Reshaping a nanobody against a peptidase A2 domain protein

The surface this nanobody covered was rich in acidic side chains. It ran across strands lined with glutamate, aspartate, serine and threonine, and took in a short helix and several loops. It belonged to a peptidase A2 domain-containing protein from candidate division MSBL1, and the sequence used may be just one domain of that protein.

Target sequence: MDYDKDYFSKKPAPFLEVEISDPKSIQTTSEDAILDSGSFISTIPPHIAEELPLTIRGNPIPIYGELKETVYVCLSFLEFSFYKRIALWKLPKGHAVIGRDILNELKVVLDGKNFNFEIIDC

Starting nanobody: QVQLQESGGGLVQPGGSLRLSCAASGSPISSYITGWYRQPPGKQREWVATIRRSGSTSYADSVKGRFAISRDNAKNTVYLQMNDLKPEDTAVYYCNANRGGDRSWGQGTQVTVSS

The two are predicted to dock like this:
């Protein structure tokens, strides 16, 4: 899978298209997500909750000193599906984040020399 | 940077049809997640439909079965076929292209459904 070569003035980064849904609904939407082992939790931009009938679940969690609402979603990419409670977080670029809550269930190879990556195992 | 231009809006009677076009320039539209949004008078902009890089599609419940999004990579254009139009579909329609969370918007095209 190729990196996104246009991210932040051509600092290529590992992006993939993810499908997002409420677990009890067949309605899905898509977003680009960065693979980010520096994030303890996966996130989606809040506008996704306006596109889907997502249910806000549980107490808000602190991210960098700000409380963020969480939603329970099905997040799917390739042959994988993850049912996770994730945060609503508006990043300047408006992308989603695949954090360690998901990455720790995968084997991922980042090949920065060739600007590509692989997801080998679940 | 991709640039988007919508066209095909107009005045139509209830039950009628329109086809919106979103012409892209500067970059291949097939490299983006693309979609249609609409802003009804006095309301917030709402999602209508998405076409993924794979070509698979998703629709808001309010338009499911009446609207169809499609893409022609050779023409670098995304379409919204709108059938069985209702007064509630009256809005400015915007196309959007998303790559890496970077969103490009067109200027919009007006759709008015009235008798």
């Amino acid at each position: 899978m190729d990196y996104d070569k246009d991210y932040f003035s051509k600092k290529p980064a590992p992006f993939l298209e993810v499908e997002i849904s409420d677990p009890k609904s067949i309605q899905t939407t898509s977003e680009d997500a960065i693979l980010d082992s520096g994030s303890f939790i996966s996130t989606i931009p809040p506008h996704i909750a306006e596109e889907l009938p997502l249910t806000i679940r549980g107490n808000p969690i602190p991210i960098y000193g700000e409380l963020k609402e969480t939603v329970y979603v099905c997040l799917s990419f390739l042959e994988f599906s993850f049912y996770k409670r994730i945060a609503l977080w508006k990043l300047p670029k408006g992308h989603a984040v695949i954090g360690r809550d998901i990455l720790n269930e995968l084997k991922v190879v980042l090949d920065g020399k060739n600007f590509n990556f692989e997801i080998i195992d679940c | 940077q991709v640039q988007l231009q919508e066209s095909g809006g107009g005045l139509v009677q209830p039950g009628g049809s329109l086809r919106l076009s979103c012409a892209a320039s500067g970059s291949p539209i097939s490299s983006y997640i693309t979609g249609w949004y609409r802003q009804p008078p006095g309301k917030q902009r709402e999602w209508v439909a998405t076409i993924r890089r794979s070509g698979s599609t998703s629709y808001a419940d309010s338009v499911k079965g009446r609207f169809a999004i499609s893409r022609d990579n050779a023409k670098n254009t995304v379409y919204l076929q709108m059938n069985d139009l209702k007064p509630e579909d009256t809005a400015v329609y915007y196309c959007n292209a998303n790559r890496g969370g970077d969103r490009s918007w067109g200027q919009g095209t007006q759709v008015t459904v009235s008798s």

All structures and binding effects described here were computed, and none was measured. Residues are numbered sequentially along each chain, without an antibody numbering scheme.

In the starting model, the nanobody's CDR1 and CDR2 lay against the target's strands, framework residues Y37 and W47 met the target's helix at E51, and CDR3 reached from the target's N-terminal loop to the loop around K93. Each variant was made from the running best and compared with it.

1. G101Y put a large aromatic ring into the nanobody's CDR3, where glycine had only brushed the target's E31, D32, K93, G94 and H95. The variant ranked far lower and could not be placed on the target with confidence. There may have been no room for the ring, or the loop may have needed a backbone shape that glycine adopts most easily.

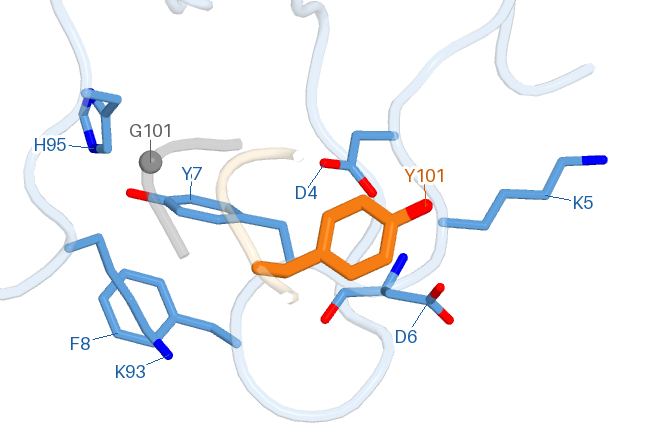
G101Y laid onto the earlier design's pose near the target's D6, Y7, K93 and H95, with the old side chain in gray, the new one in orange and target residues in blue. Throughout, dashed lines are the polar contacts of just the one model drawn; only those that persist from model to model count as bonds in the text.

2. R52W replaced a CDR2 arginine that lay against the target's E17, E19 and S30, formed a salt bridge with E19 and hydrogen-bonded to T28 and S30. It was predicted to be strongly deleterious, and no reliable binding pose emerged. Tryptophan has no positive charge and only one side-chain hydrogen-bond donor, which probably made it a poor match for this polar patch.

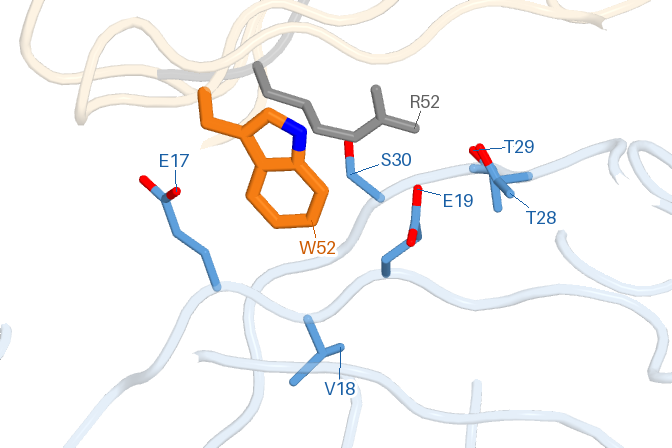
R52W with the target's E17, E19, T28 and S30.

3. G100I added a branched hydrophobic side chain to CDR3, at a glycine whose backbone hydrogen-bonded to the target's D32. This variant came out far behind in the prediction, with its position on the target uncertain. Isoleucine branches right next to the backbone, so it may have strained the loop while offering nothing to the nearby aspartates.

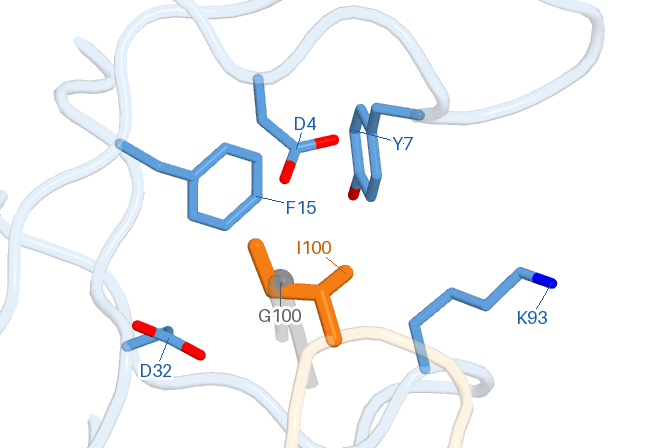
G100I with the target's D4, Y7, F15 and D32.

4. G101N placed a modest polar side chain at the CDR3 glycine that grazed the target's E31, D32 and K93 loop. It ranked lower, and the complex could not be modelled confidently. The loss was smaller than with tyrosine, which suggested that bulk mattered but that even a small side chain was costly.

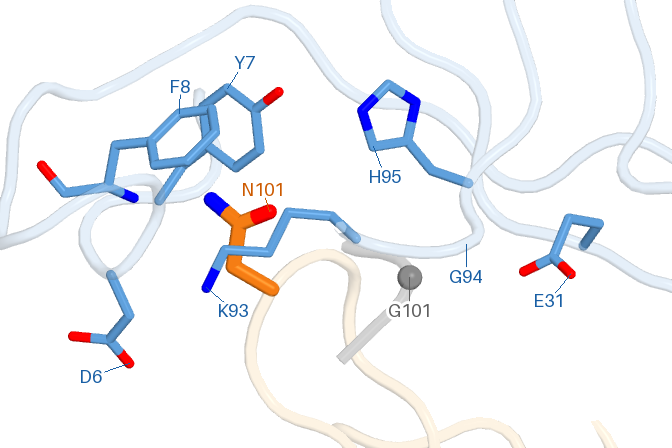
G101N laid onto the earlier design's pose near the target's Y7, E31, K93, G94 and H95.

5. R52K kept the positive charge at the CDR2 position that contacted the target's E17, E19, T28 and S30. The substitution was expected to reduce affinity, though less severely than tryptophan, and it gave no trustworthy pose. Charge alone was apparently insufficient. Arginine's flat guanidinium group can donate hydrogen bonds to several partners across a wider span than lysine's amine.

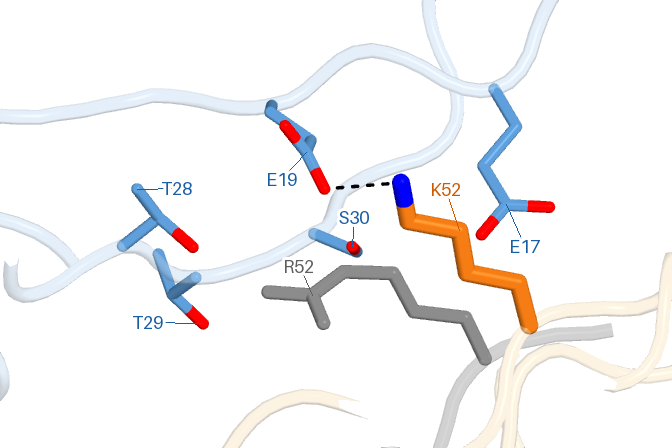
R52K with the target's E17, E19, T28 and S30.

6. G100R introduced a long, positive side chain at the CDR3 glycine whose backbone bonded to the target's D32. The variant ranked higher and became the running best. R100 kept that backbone bond, rested against the target's D4, D6, Y7 and F15, and formed a salt bridge with D4, although the neighboring nanobody residue R99 lost its bridge to D6. Unlike isoleucine, arginine is slim near the backbone and charged at the tip, which probably let it reach and suit this mixed acidic and aromatic patch.

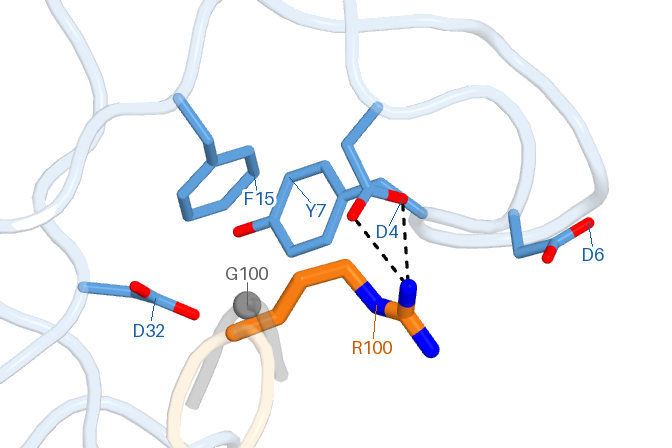
G100R with the target's D4, D6, Y7, F15 and D32.

7. R53Q exchanged a CDR2 arginine, salt-bridged to the target's E17 and D32, for a neutral amide. The prediction put it far behind, without a dependable placement on the target. Glutamine can hydrogen-bond, but it is shorter and cannot offset the charge of neighboring carboxylates, a likely reason for the drop.

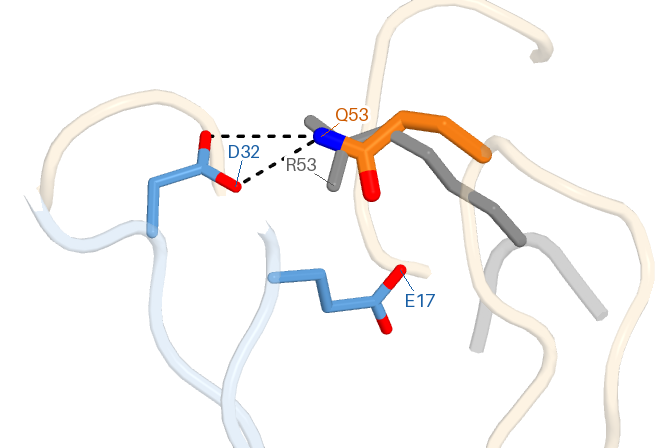
R53Q with the target's E17 and D32.

8. R99A cut a CDR3 arginine back to a methyl group. In the running best, that arginine formed a salt bridge with the target's D4. The change was predicted to be deleterious. Alanine made only faint contact with the target's D32, suggesting that R99's charge had still been useful with R100 beside it.

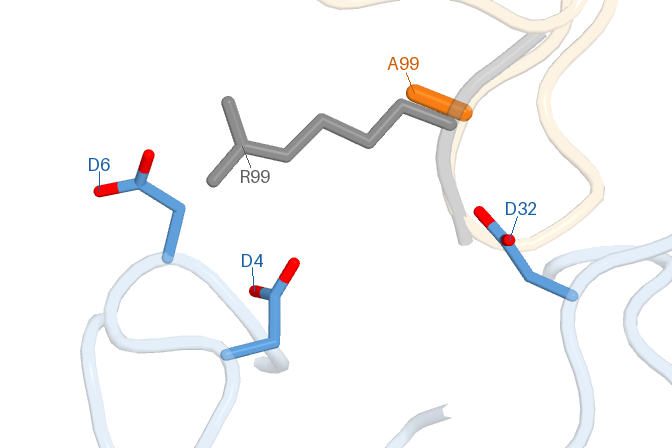
R99A with the target's D4, D6 and D32.

9. G101R tried arginine at the CDR3 glycine that lightly touched the target's E31, D32 and K93 loop, now with R100 next door. It ranked much lower, and the prediction settled on no convincing pose. Aromatic, polar and positive side chains had all lost ground here, pointing to a need for glycine's small size or flexibility.

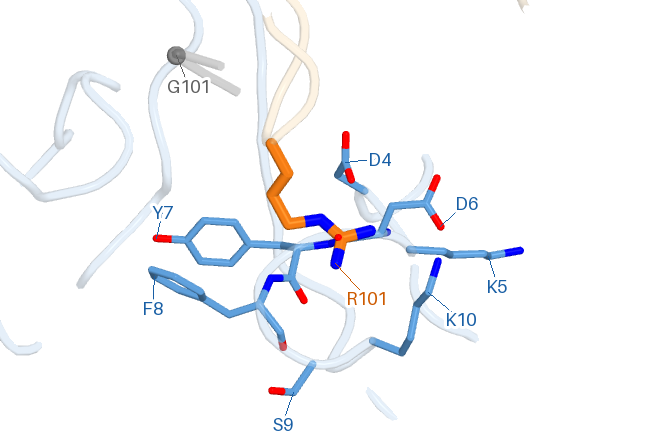
G101R laid onto the earlier design's pose near the target's D4, K5, D6, Y7 and F8.

10. R99N put a short, neutral amide in place of the CDR3 arginine paired with the target's D4. This variant came out behind in the prediction. N99 merely skimmed the target's D4 and D32, while the nanobody's R100 gained a hydrogen bond to the backbone of D6. As with alanine, the missing charge and reach probably explained the loss.

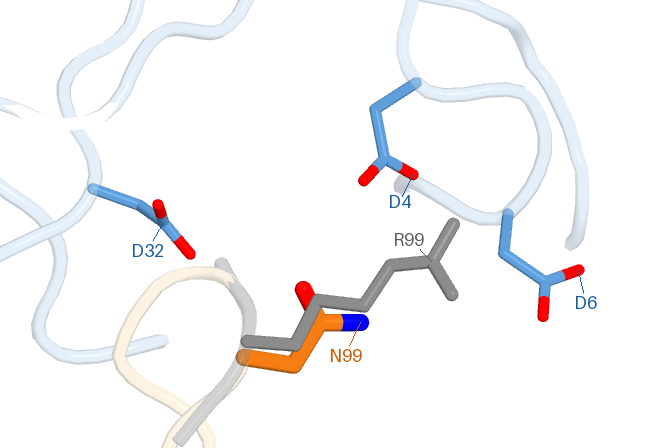
R99N with the target's D4, D6 and D32.

11. N98R lengthened and charged a CDR3 residue that had hydrogen-bonded to the target's E31. It was expected to enhance affinity, and the variant took over as the running best, with G100R retained. R98 formed salt bridges with the target's E31 and E51 and hydrogen-bonded to T29 and the backbone of S30. Elsewhere in the nanobody, R103 gained a salt bridge to the target's E50, and R52 lost its close packing with E19. Arginine's reach probably helped by linking the target's strand and helix through one side chain.

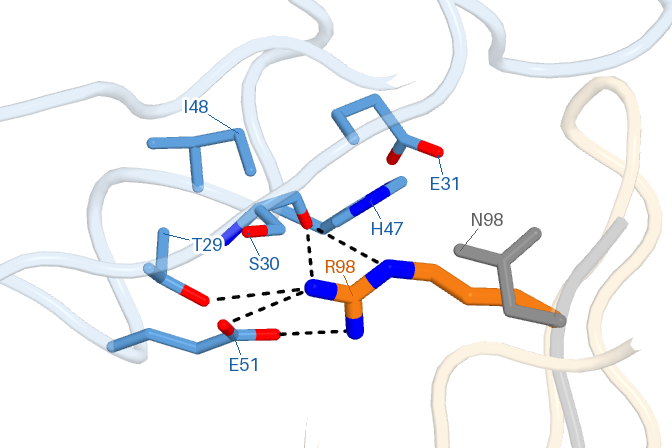
N98R with the target's T29, S30, E31 and E51.

12. Y59N shrank a CDR2 tyrosine that had only a glancing contact with the target's Q27. The substitution was predicted to be neutral and was not carried forward. N59 had no lasting contact with the target, and the nanobody's D102 no longer nestled against the target's K93. Position 59 seemed to lie at the margin of the interface, where the ring contributed little.

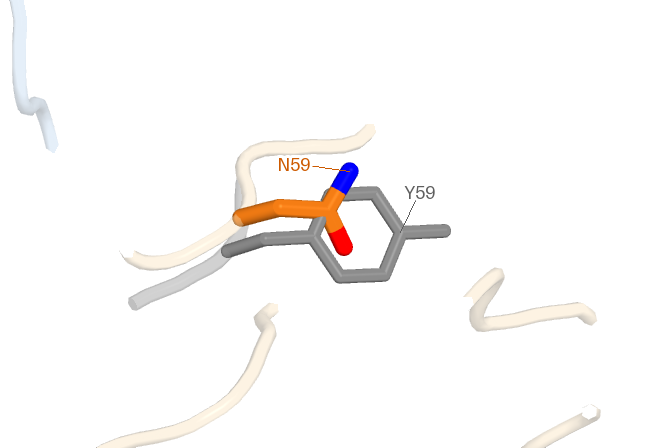
Y59N, with no target residue close enough to be drawn.

13. I33S swapped a CDR1 isoleucine, which sat against the target's E17, S30 and E31, for a small polar residue. The variant ranked far lower and yielded no credible pose. Even charged residues such as glutamate have nonpolar stretches, and isoleucine probably supplied a close fit against these that serine was too small to provide.

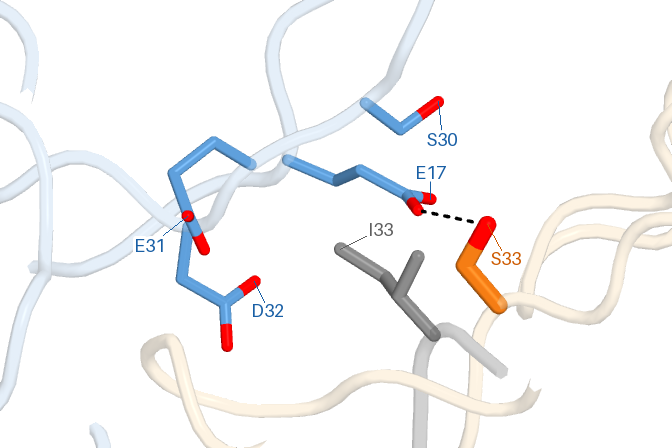
I33S with the target's E17, S30, E31 and D32.

14. T50I replaced a CDR2 threonine that made only slight contact with the target's T29 and E51. It came out ahead in the prediction and joined N98R and G100R in the running best. I50 now fitted against the target's T29. Isoleucine keeps threonine's branched shape but is a little larger and nonpolar, so it may have filled a small gap.

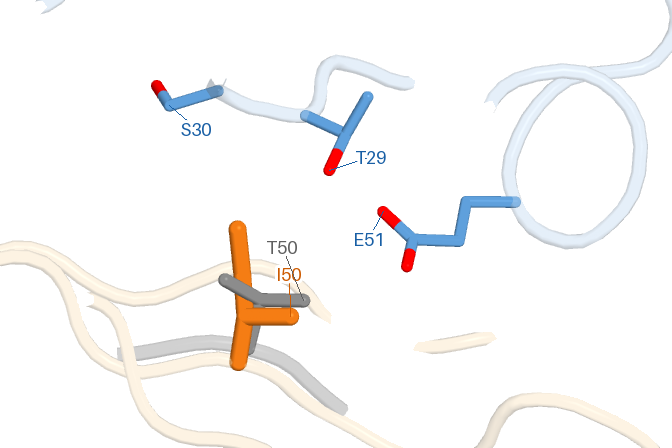
T50I with the target's T29, S30 and E51.

15. R98T shortened the CDR3 residue that bridged the target's E31 and E51 and hydrogen-bonded to T29 and S30. A reduction in affinity was predicted. T98 only grazed the target's E31 and D32. The nanobody's I50 and R52 gained packing along the strands, but W47 lost its contact with the target's Q27, and S58 lost its bond to the backbone of T28. Without arginine's reach, the nanobody seemed to settle a little differently.

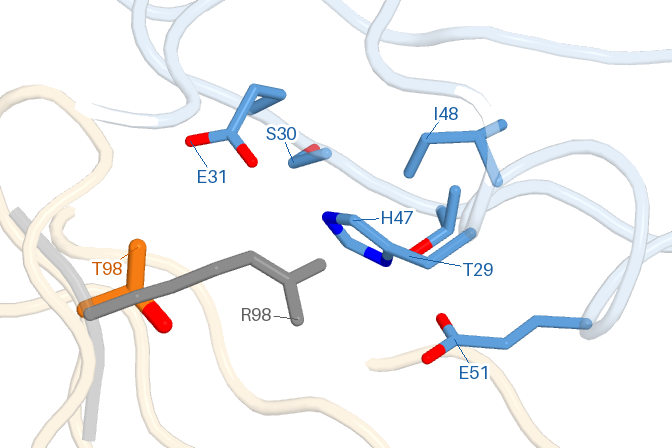
R98T with the target's T29, S30, E31 and E51.

16. I50F put an aromatic ring where the CDR2 isoleucine met the target's T29. The variant fell far behind in the prediction. F50 still lay against T29, while the nanobody's W47 lost its contact with the target's Q27. These small contact changes did not explain so large a drop, though the ring may have overfilled a space that suited isoleucine.

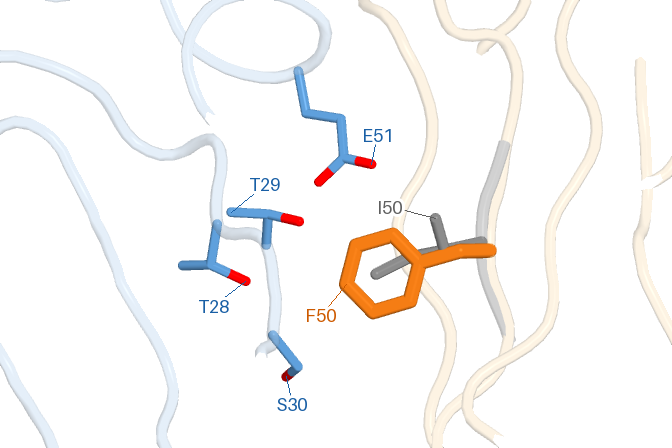
I50F with the target's T28, T29, S30 and E51.

17. R98H placed an imidazole ring at the CDR3 position linking the target's T29, S30, E31 and E51. It was predicted to be strongly deleterious. H98 leaned against E31 and hydrogen-bonded to it, but the other links were gone. As with threonine, the nanobody's I50 and R52 gained packing and S58 lost its bond to the target's T28 backbone. Histidine is shorter than arginine and mostly uncharged at neutral pH, which fitted the loss, but the contacts did not show why it was so large.

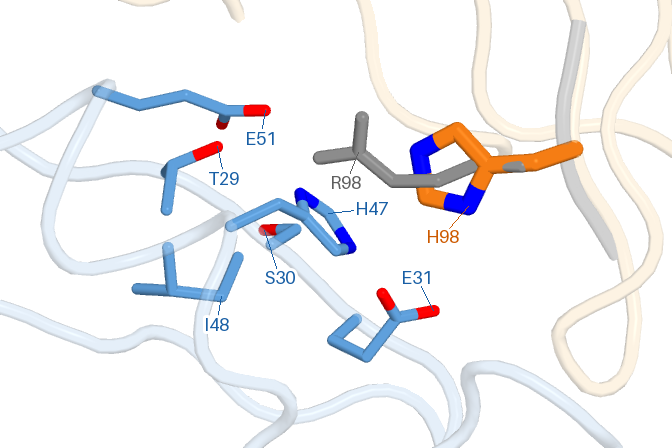
R98H with the target's T29, S30, E31 and E51.

18. R52S put a small hydroxyl side chain in place of the CDR2 arginine that paired with the target's E19 and hydrogen-bonded to T28 and S30. The variant ranked much lower. S52 hardly reached the target's E17 and S30. The nanobody's R53 gained packing with E17, but I50 lost its contact with T29, S58 a hydrogen bond to T28, and D102 its backbone bond to K93. Together with the tryptophan and lysine variants, this suggested that arginine's length, charge and hydrogen bonding jointly steadied the interface.

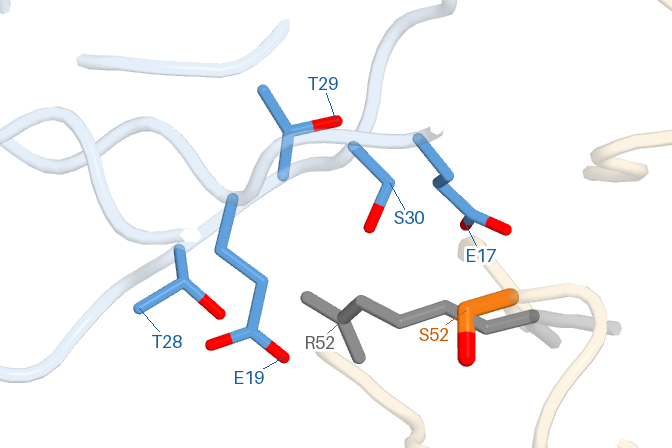
R52S with the target's E17, E19, T28 and S30.

The best design overall was T50I/N98R/G100R. It ranked far higher than the starting nanobody, and its interface was predicted with confidence.

Final nanobody: QVQLQESGGGLVQPGGSLRLSCAASGSPISSYITGWYRQPPGKQREWVAIIRRSGSTSYADSVKGRFAISRDNAKNTVYLQMNDLKPEDTAVYYCNARRRGDRSWGQGTQVTVSS

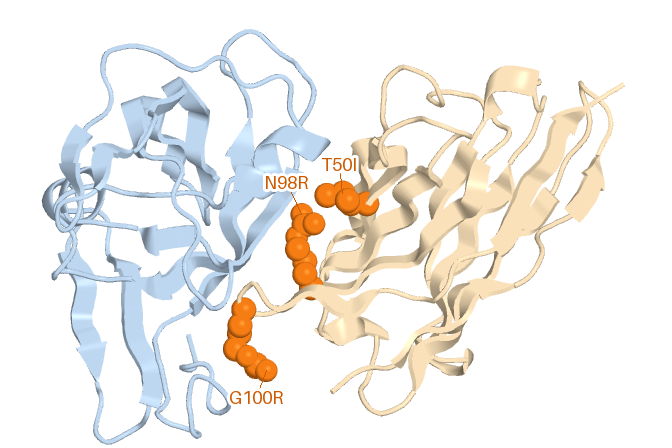
The final complex, with the target in pale blue, the nanobody in pale orange and the side chains that differ from the start as orange spheres.

For this target, the predictions favored arginines placed where they could reach particular carboxylates. The nanobody's R52 served the target's E19, T28 and S30, R53 spanned E17 and D32, R98 joined E31 to E51, and R100 met D4 while lying against Y7 and F15. Arginine was also preferred at position 99 when tested, although it was not among the final model's steady contacts.

Between these charges, the predictions favored medium-sized hydrophobic side chains: isoleucine at nanobody position 33 against the target's E17, S30 and E31, and at position 50 against T29. The nanobody's Y37, W47, S58, D102 and R103 completed the modelled interface but were never varied, and position 59 tolerated the one change tried.

The predictions argued against replacing the interface arginines, even with lysine at 52, and against serine at 33, phenylalanine at 50 or isoleucine at 100. They also favored keeping glycine at 101, where even arginine ranked far lower despite the acidic surface nearby.